Mutating a nanobody against a DUF5753 domain-containing protein

The nanobody covered a face of the target, a DUF5753 domain-containing protein from Actinomycetes, built mainly from beta strands and their neighbouring loops. Aromatic and aliphatic side chains lay there alongside several acidic ones. All structures and changes in binding described here were computed, and none was measured.

Target sequence: MRSEPSRWAQQRPFLLDLCRAWKADLETRGLARSVVVELYPESVRAPTTPWDWWLSFDLDGTEFDALVVPDHSVAVFEDSTGVFDDHVKLGDVPAYLERRMKESRSAPA

Starting nanobody: EVQLVESGGGVVQPGGSLRLSCAASGFTSNVNIDYWYRQAAGIERELIAAIMPSGRAFYVDSVKGRFTISRDNSENTMYLQMNSLRAEDTGLYYCARIDLRLFRELRETGNFPSWGQGTLVTVSS

The predicted pose of the binder on its target:
């Protein structure tokens, strides 16, 4: 008889599906030639370190990191600018990233 | 490197209150997510509260309305105010912090902070 996976481990299949859906959506938007969406930690977490699941986005070298918070909103951090938004709706993440990418490209020199 | 030290635990009767503190040392930025976890005997640590850089707070249902997480960035300290304490609140309480400006470095190097010693809360008559 198998033991039940932890609640933390049970979230992983959902989060992996989310990564695939977000990657596909971002690819249709034509924002970048390379779209990488990854879930961390990739493997077994160390039991002595506190962390949660997080996501990493790389759109032609522009990096974002995100956490899905308990109310299923998403906290997103844009690495190069320090822009942070912790109220992004789960379904709005690709549109949010598109806006950030377009604002970056349209900023006055 | 950030170190976190929990304090403020003790023995209290049901219905009582305690205020836990979590002191951070070392350099930190203003873009932190701070957490409180607890661990009762024989179970895994569970997240009970979190506070975002914006100040928005989250609580699990079992503590909502009774516990309040807060942060004082000028003193590099966060708090957990615990009211209306119950026997099931007994356990070790731990804080944690993620600095979002350092998040990529942490993920690439794997140098996440370790759990502290925790602070013991015992609710008994």
């Amino acid at each position: 008889m198998r033991s039940e996976p932890s609640r933390w481990a049970q979230q992983r299949p959902f989060l992996l599906d989310l990564c695939r859906a977000w990657k596909a959506d971002l690819e249709t938007r034509g924002l970048a030639r390379s779209v990488v969406v990854e879930l961390y930690p990739e493997s077994v977490r160390a039991p002595t370190t506190p962390w949660d699941w997080w996501l990493s986005f790389d759109l032609d070298g522009t990096e974002f990191d995100a956490l899905v918070v308990p109310d299923h909103s998403v906290a997103v951090f844009e690495d190069s600018t320090g822009v942070f938004d912790d109220h992004v709706k789960l379904g709005d993440v690709p549109a949010y990233l598109e806006r950030r990418m377009k604002e970056s490209r349209s900023a006055p020199a | 490197e950030v170190q976190l030290v929990e304090s403020g635990g003790g023995v209290v009767q049901p219905g009582g209150s305690l205020r836990l503190s979590c002191a951070a040392s070392g350099f930190t930025s203003n873009v932190n997510i701070d957490y409180w976890y607890r661990q009762a005997a024989g179970i895994e640590r569970e997240l009970i509260a979190a506070i975002m850089p914006s100040g928005r707070a989250f609580y699990v249902d079992s503590v909502k309305g009774r516990f309040t997480i807060s942060r004082d960035n000028s003193e590099n300290t966060m708090y957990l105010q615990m009211n209306s304490l119950r026997a099931e609140d007994t356990g070790l309480y731990y804080c944690a912090r993620i600095d979002l400006r350092l998040f990529r470095e942490l993920r690439e190097t794997g140098n996440f902070p370790s759990w502290g010693q925790g602070t013991l809360v015992t609710v008994s008559s």

Numbering runs sequentially along each chain, without an antibody scheme, and residues belong to the nanobody unless marked as the target's. At the start, CDR2 lay against target Val69, Asp71 and Asp86, while Val31 in CDR1 and Leu100 in CDR3 met target Phe77 and Phe84. CDR3 also reached target Trp54, Glu63 and Asp65. Each design was made from, and compared with, the best one so far, called the working design.

F58R, in CDR2, gave a far poorer predicted binder. Phe58 had rested on target Val69, Pro70 and Asp71, and with arginine the complex could not be modelled reliably. A charged side chain probably could not replace the ring against valine and proline, even with an acid nearby.

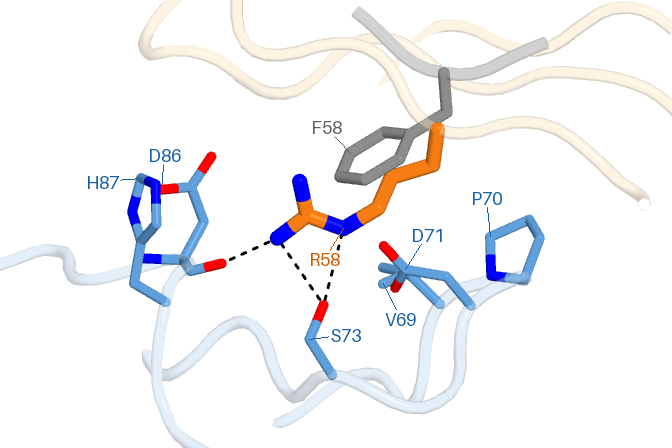
F58R near target Val69, Pro70 and Asp71, with the old side chain gray, the new one orange and target residues blue. These views use one predicted model apiece and draw its polar contacts as dashes; the description keeps to bonds found in a majority of the models.

R56N, also in CDR2, was predicted to bind worse. Arg56 had formed a salt bridge with target Asp71 and hydrogen bonds to target Ser73 and the Asp86 backbone. Asparagine bonded to target Asp86 and His87 in a shifted pose, but the short, neutral side chain apparently could not make up for arginine's reach and charge.

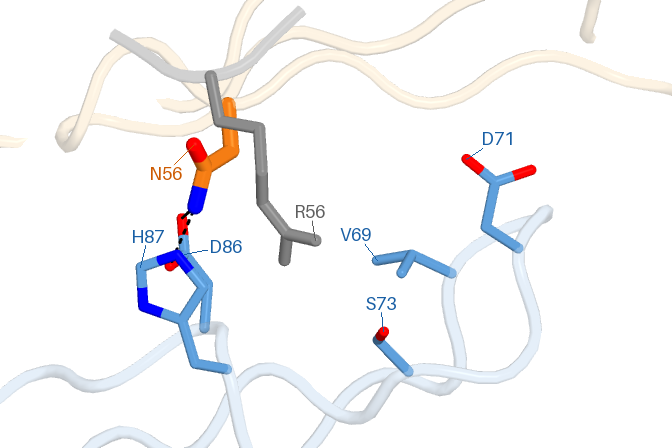
R56N near target Asp71, Ser73, Asp86 and His87.

P53M+L100R, spanning CDR2 and CDR3, made a poorer predicted binder. The pose moved, and Met53 touched target Phe84 as proline had, while Arg100 kept leucine's contact with target Phe77 but lost Phe84. Charge on this aromatic patch or a loosened CDR2 could have been responsible.

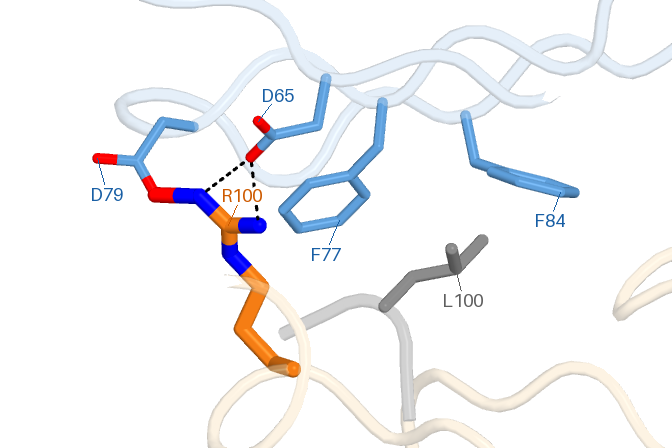
L100R near target Phe77 and Phe84.

I33L+R104K left predicted binding about the same. In CDR1, Ile33 had grazed target Leu67, whereas leucine met target Pro50 and Trp51. In CDR3, lysine lost Arg104's salt bridges to target Glu63 and Asp79. New packing in the shifted pose, including Leu106 on target Trp54, may have offset that loss. Neither mutation was kept.

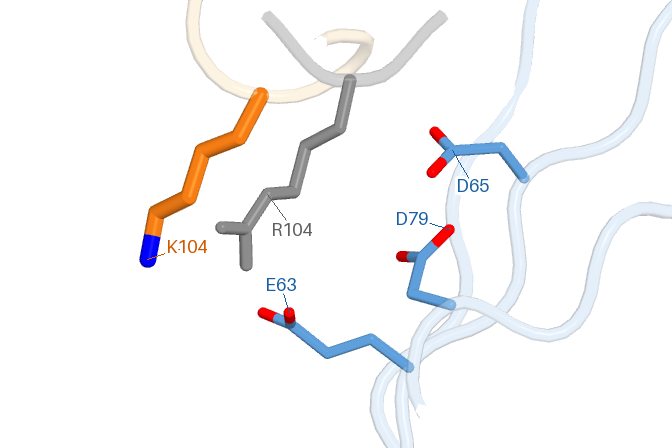
R104K near target Glu63, Asp65 and Asp79.

With M52K in CDR2, the nanobody was predicted to bind far worse. Met52 had lain against target Val69 and Asp86, and the lysine design found no dependable placement. The cost of burying a charge probably outweighed any attraction to the aspartate.

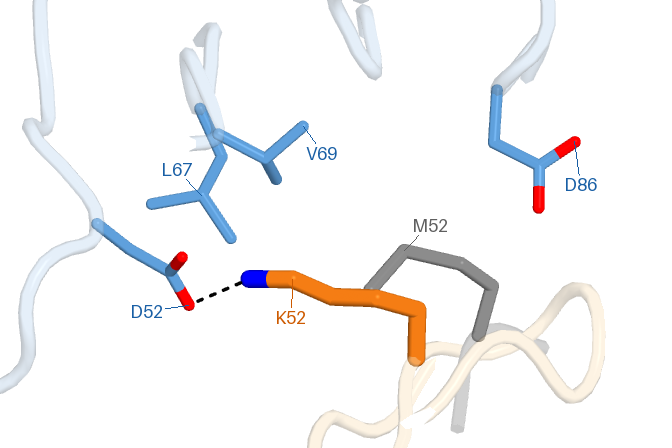
M52K near target Leu67, Val69 and Asp86.

Y35F, in CDR1, produced a comparable predicted binder and was set aside. Tyrosine had made no consistent contact, and phenylalanine, which lacks the hydroxyl, settled against target Pro50 without evident benefit.

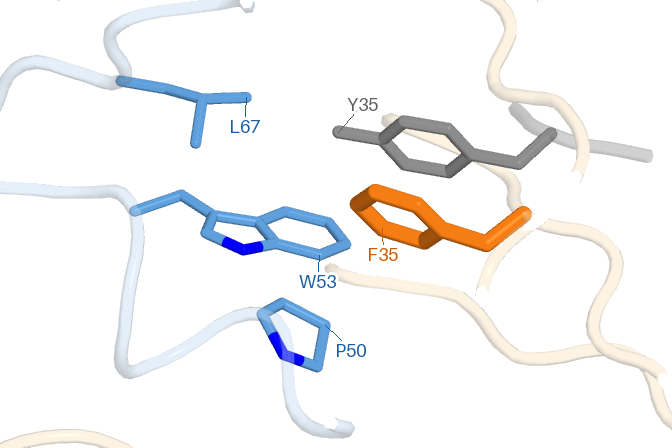
Y35F near target Pro50, Trp53 and Leu67.

R107Y, in CDR3, made little difference to predicted binding and was not kept. Arg107 had touched target Tyr40 and paired with target Asp65, while tyrosine lay against target Pro41 and Trp54. Aromatic packing may have compensated for the salt bridge.

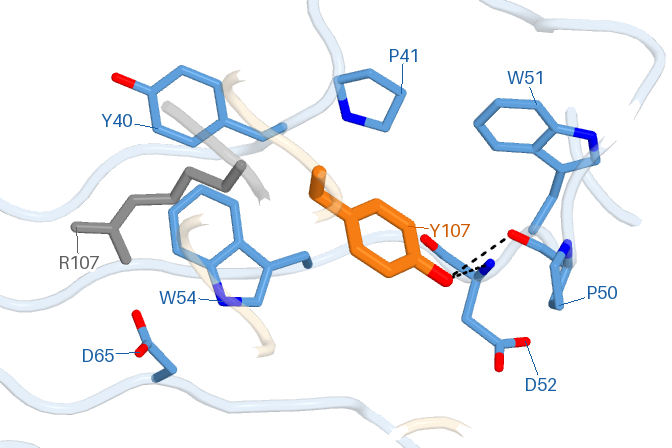
R107Y near target Tyr40, Pro41, Trp54 and Asp65.

R56S+L100S was a far poorer predicted binder. No trustworthy pose emerged. Serine was presumably too short to reproduce either Arg56's polar bonds around target Asp71 or Leu100's packing against target Phe77 and Phe84, though the two effects could not be separated.

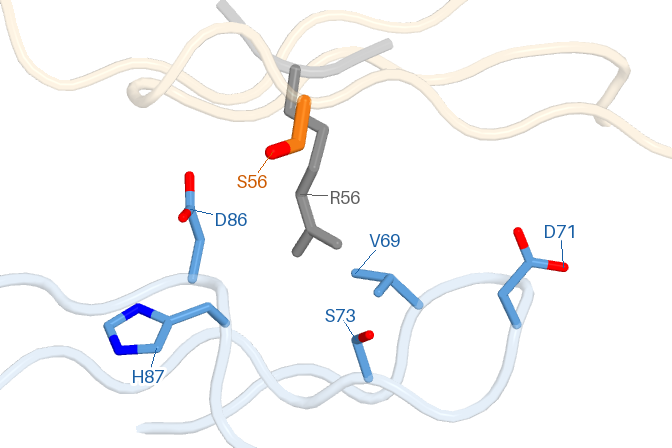
R56S near target Asp71, Ser73 and Asp86.

A96I, at the base of CDR3, was predicted to bind about as well and was dropped. Both side chains only brushed target Pro50, and a new hydrogen bond from framework Tyr37 to the target Trp51 backbone brought no clear gain.

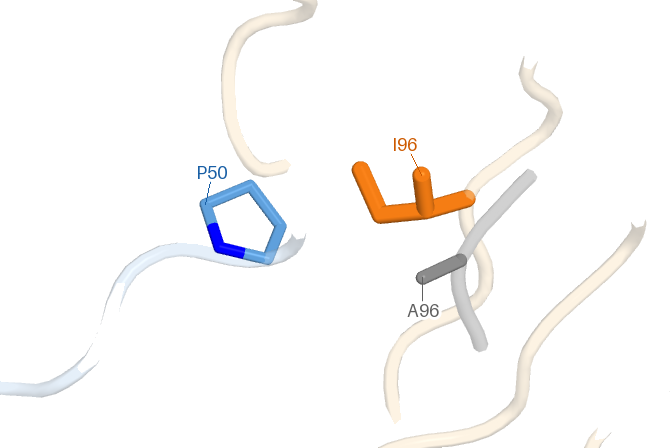
A96I near target Pro50.

R107D yielded a poorer predicted binder. The salt bridge to target Asp65 disappeared, the pose shifted, and aspartate touched target Pro41. Since tyrosine had given up the same bridge harmlessly, repulsion from target Glu63 and Asp65 was the likelier cause. The starting nanobody remained the working design.

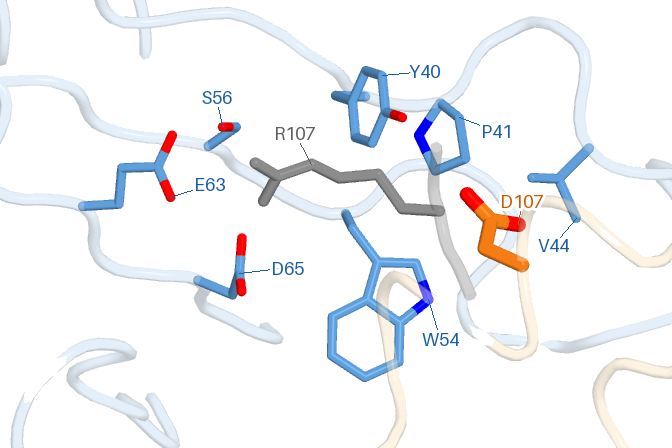
R107D near target Pro41, Glu63 and Asp65.

A50Y, in CDR2, gave a better predicted binder and became the working design. Alanine had made no lasting contact, and tyrosine only skimmed target Val69 and Pro70. However, Ile33 now met target Trp54 and Met52 met target Phe84, so the larger residue may have helped by settling its neighbours.

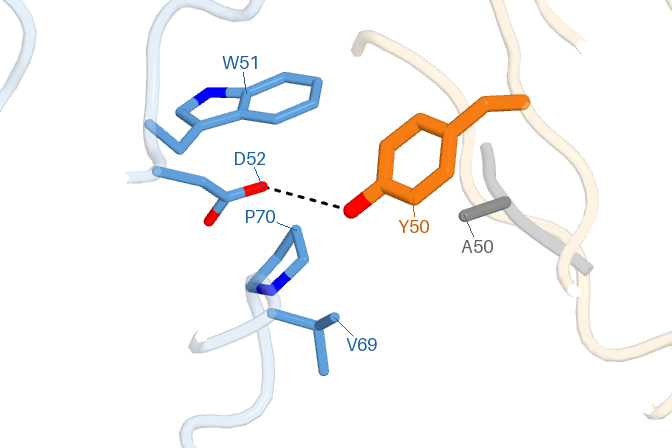
A50Y near target Val69 and Pro70.

M52F+L106Q was predicted to bind better, and both mutations were carried forward. Where Met52 had rested on target Phe84, phenylalanine spread across target Leu67, Val69, Ala75, Phe84 and Asp86, a largely hydrophobic patch suited to a ring. Position 106 in CDR3 had no regular contact before or after. The contacts pointed to Phe52, but neither mutation was tested alone.

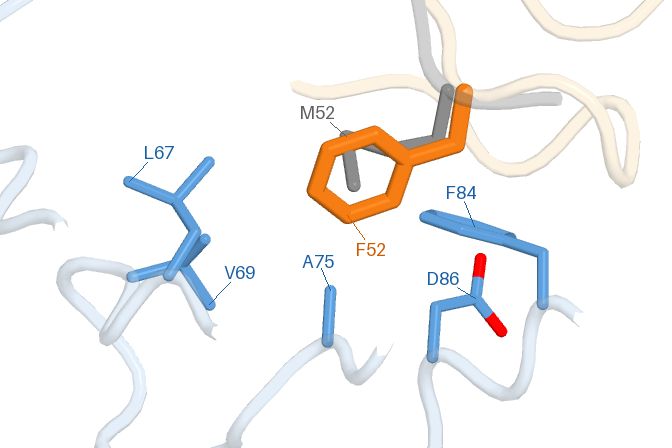
M52F near target Leu67, Val69, Ala75, Phe84 and Asp86.

R104H left predicted binding essentially unchanged and was not adopted. Arginine's salt bridge with target Glu63 gave way to a histidine hydrogen bond with target Asp65, suggesting that this acidic patch accepted more than one kind of polar partner.

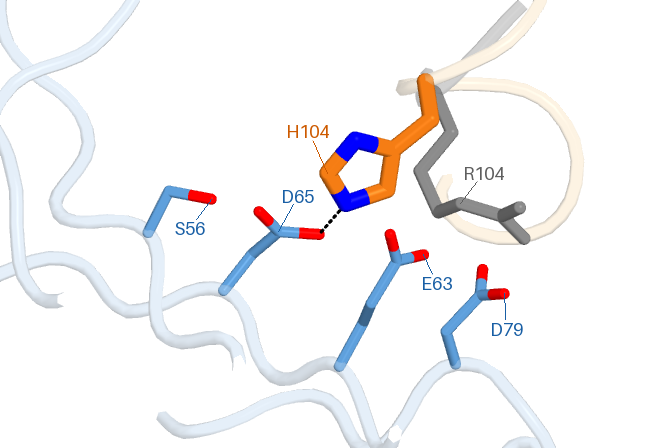
R104H near target Glu63 and Asp65.

F112I, in CDR3, was a similar predicted binder, so Phe112 stayed. The ring had leaned on target Val44, which isoleucine scarcely reached. In the framework, Trp115 gained contact with target Pro47 while Tyr37 lost target Thr48, possibly an even trade.

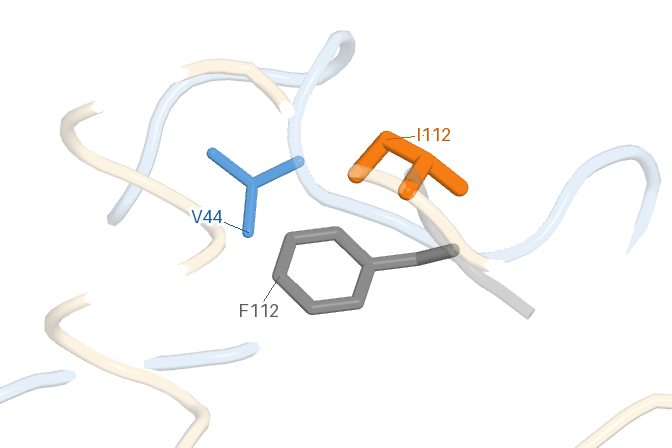
F112I near target Val44.

Y50A+F52L was predicted to bind about as well as the working design, which was retained. Ala50 met target Trp51, and Leu52 kept only target Asp86 from the ring's broad patch. The pose shifted, bringing Ile98 onto target Trp54 and adding hydrogen bonds from Arg104 to the target Phe57 backbone and from Arg107 to target Ser56. These CDR3 gains may have made the two rings dispensable.

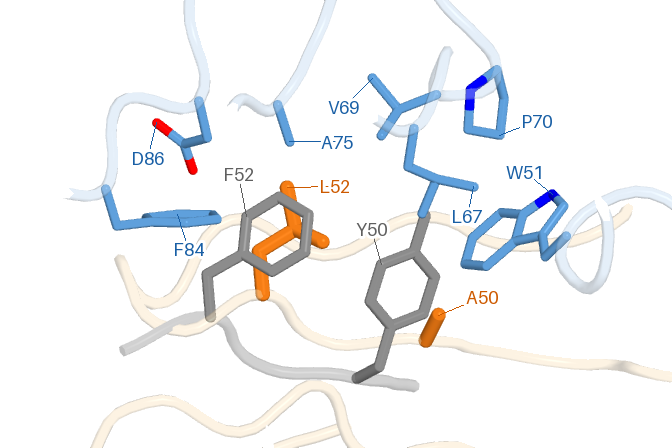
Y50A+F52L near target Trp51, Val69, Phe84 and Asp86.

E108R, in CDR3, made a better predicted binder and joined the working design. Neither residue held a contact with the target, so direct contacts did not explain the result. In a shifted pose, Tyr37 moved its backbone hydrogen bond from target Thr48 to Thr49 and met target Pro50, while Ile98 reached target Trp51. Reversing the charge may have suited the acidic surface at a distance.

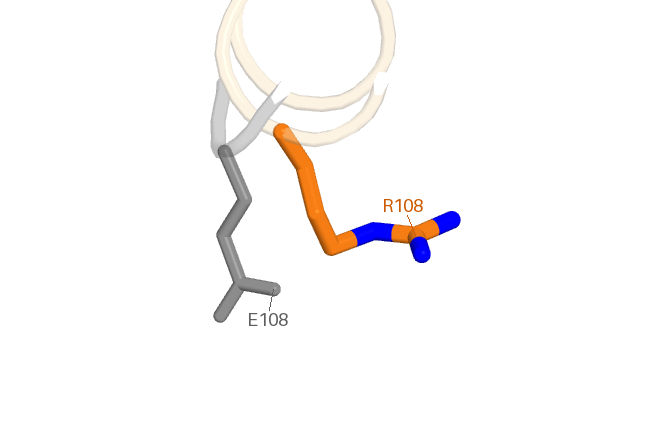
E108R, with the old binder laid onto the new pose and no target residue close enough to draw.

S54T, in CDR2, had no clear effect on predicted binding and was left out. Threonine preserved serine's hydrogen bond to target Asp86 and added packing there and on target Phe84, while Tyr37 lost its bond to target Thr49.

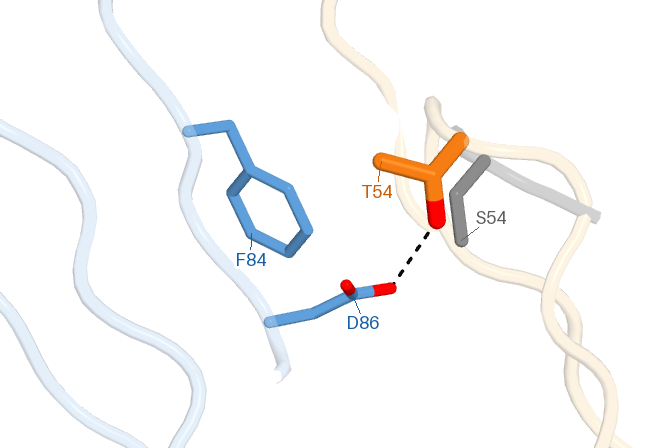
S54T near target Phe84 and Asp86.

The best design overall carried A50Y+M52F+L106Q+E108R. It was predicted to bind far better than the starting nanobody, and its interface was modelled with confidence.

Final nanobody: EVQLVESGGGVVQPGGSLRLSCAASGFTSNVNIDYWYRQAAGIERELIAYIFPSGRAFYVDSVKGRFTISRDNSENTMYLQMNSLRAEDTGLYYCARIDLRLFREQRRTGNFPSWGQGTLVTVSS

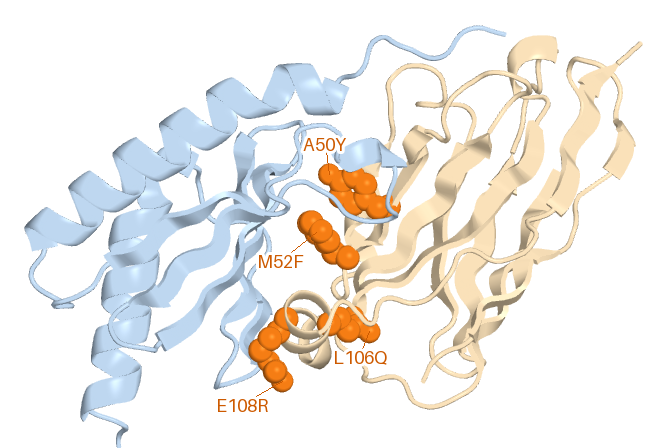
The final complex, with the target pale blue, the nanobody pale orange and the side chains that differ from the start as orange spheres.

The predictions favored a hydrophobic CDR2 over the patch around target Val69, with Phe58 and a nonpolar residue at 52. Phenylalanine at 52 packed most broadly and Tyr50 helped, although leucine and alanine together did about as well. Beside them, the long, positive Arg56 paired with target Asp71, and either serine or threonine at 54 supplied a hydroxyl for target Asp86.

In CDR3, the favored design placed nonpolar Ile98, Leu100 and Phe103 on the target's aromatic residues and arginines at 104 and 107 against its acids. Histidine at 104 and tyrosine at 107 were tolerated, and arginine was preferred to glutamate at 108. The mutations tried at 35, 96 and 112 mattered little. The predictions argued against positive charge at 52 or 58, a short side chain at 56 and an acid at 107, and, less certainly because it was only tested in pairs, against a polar replacement for Leu100.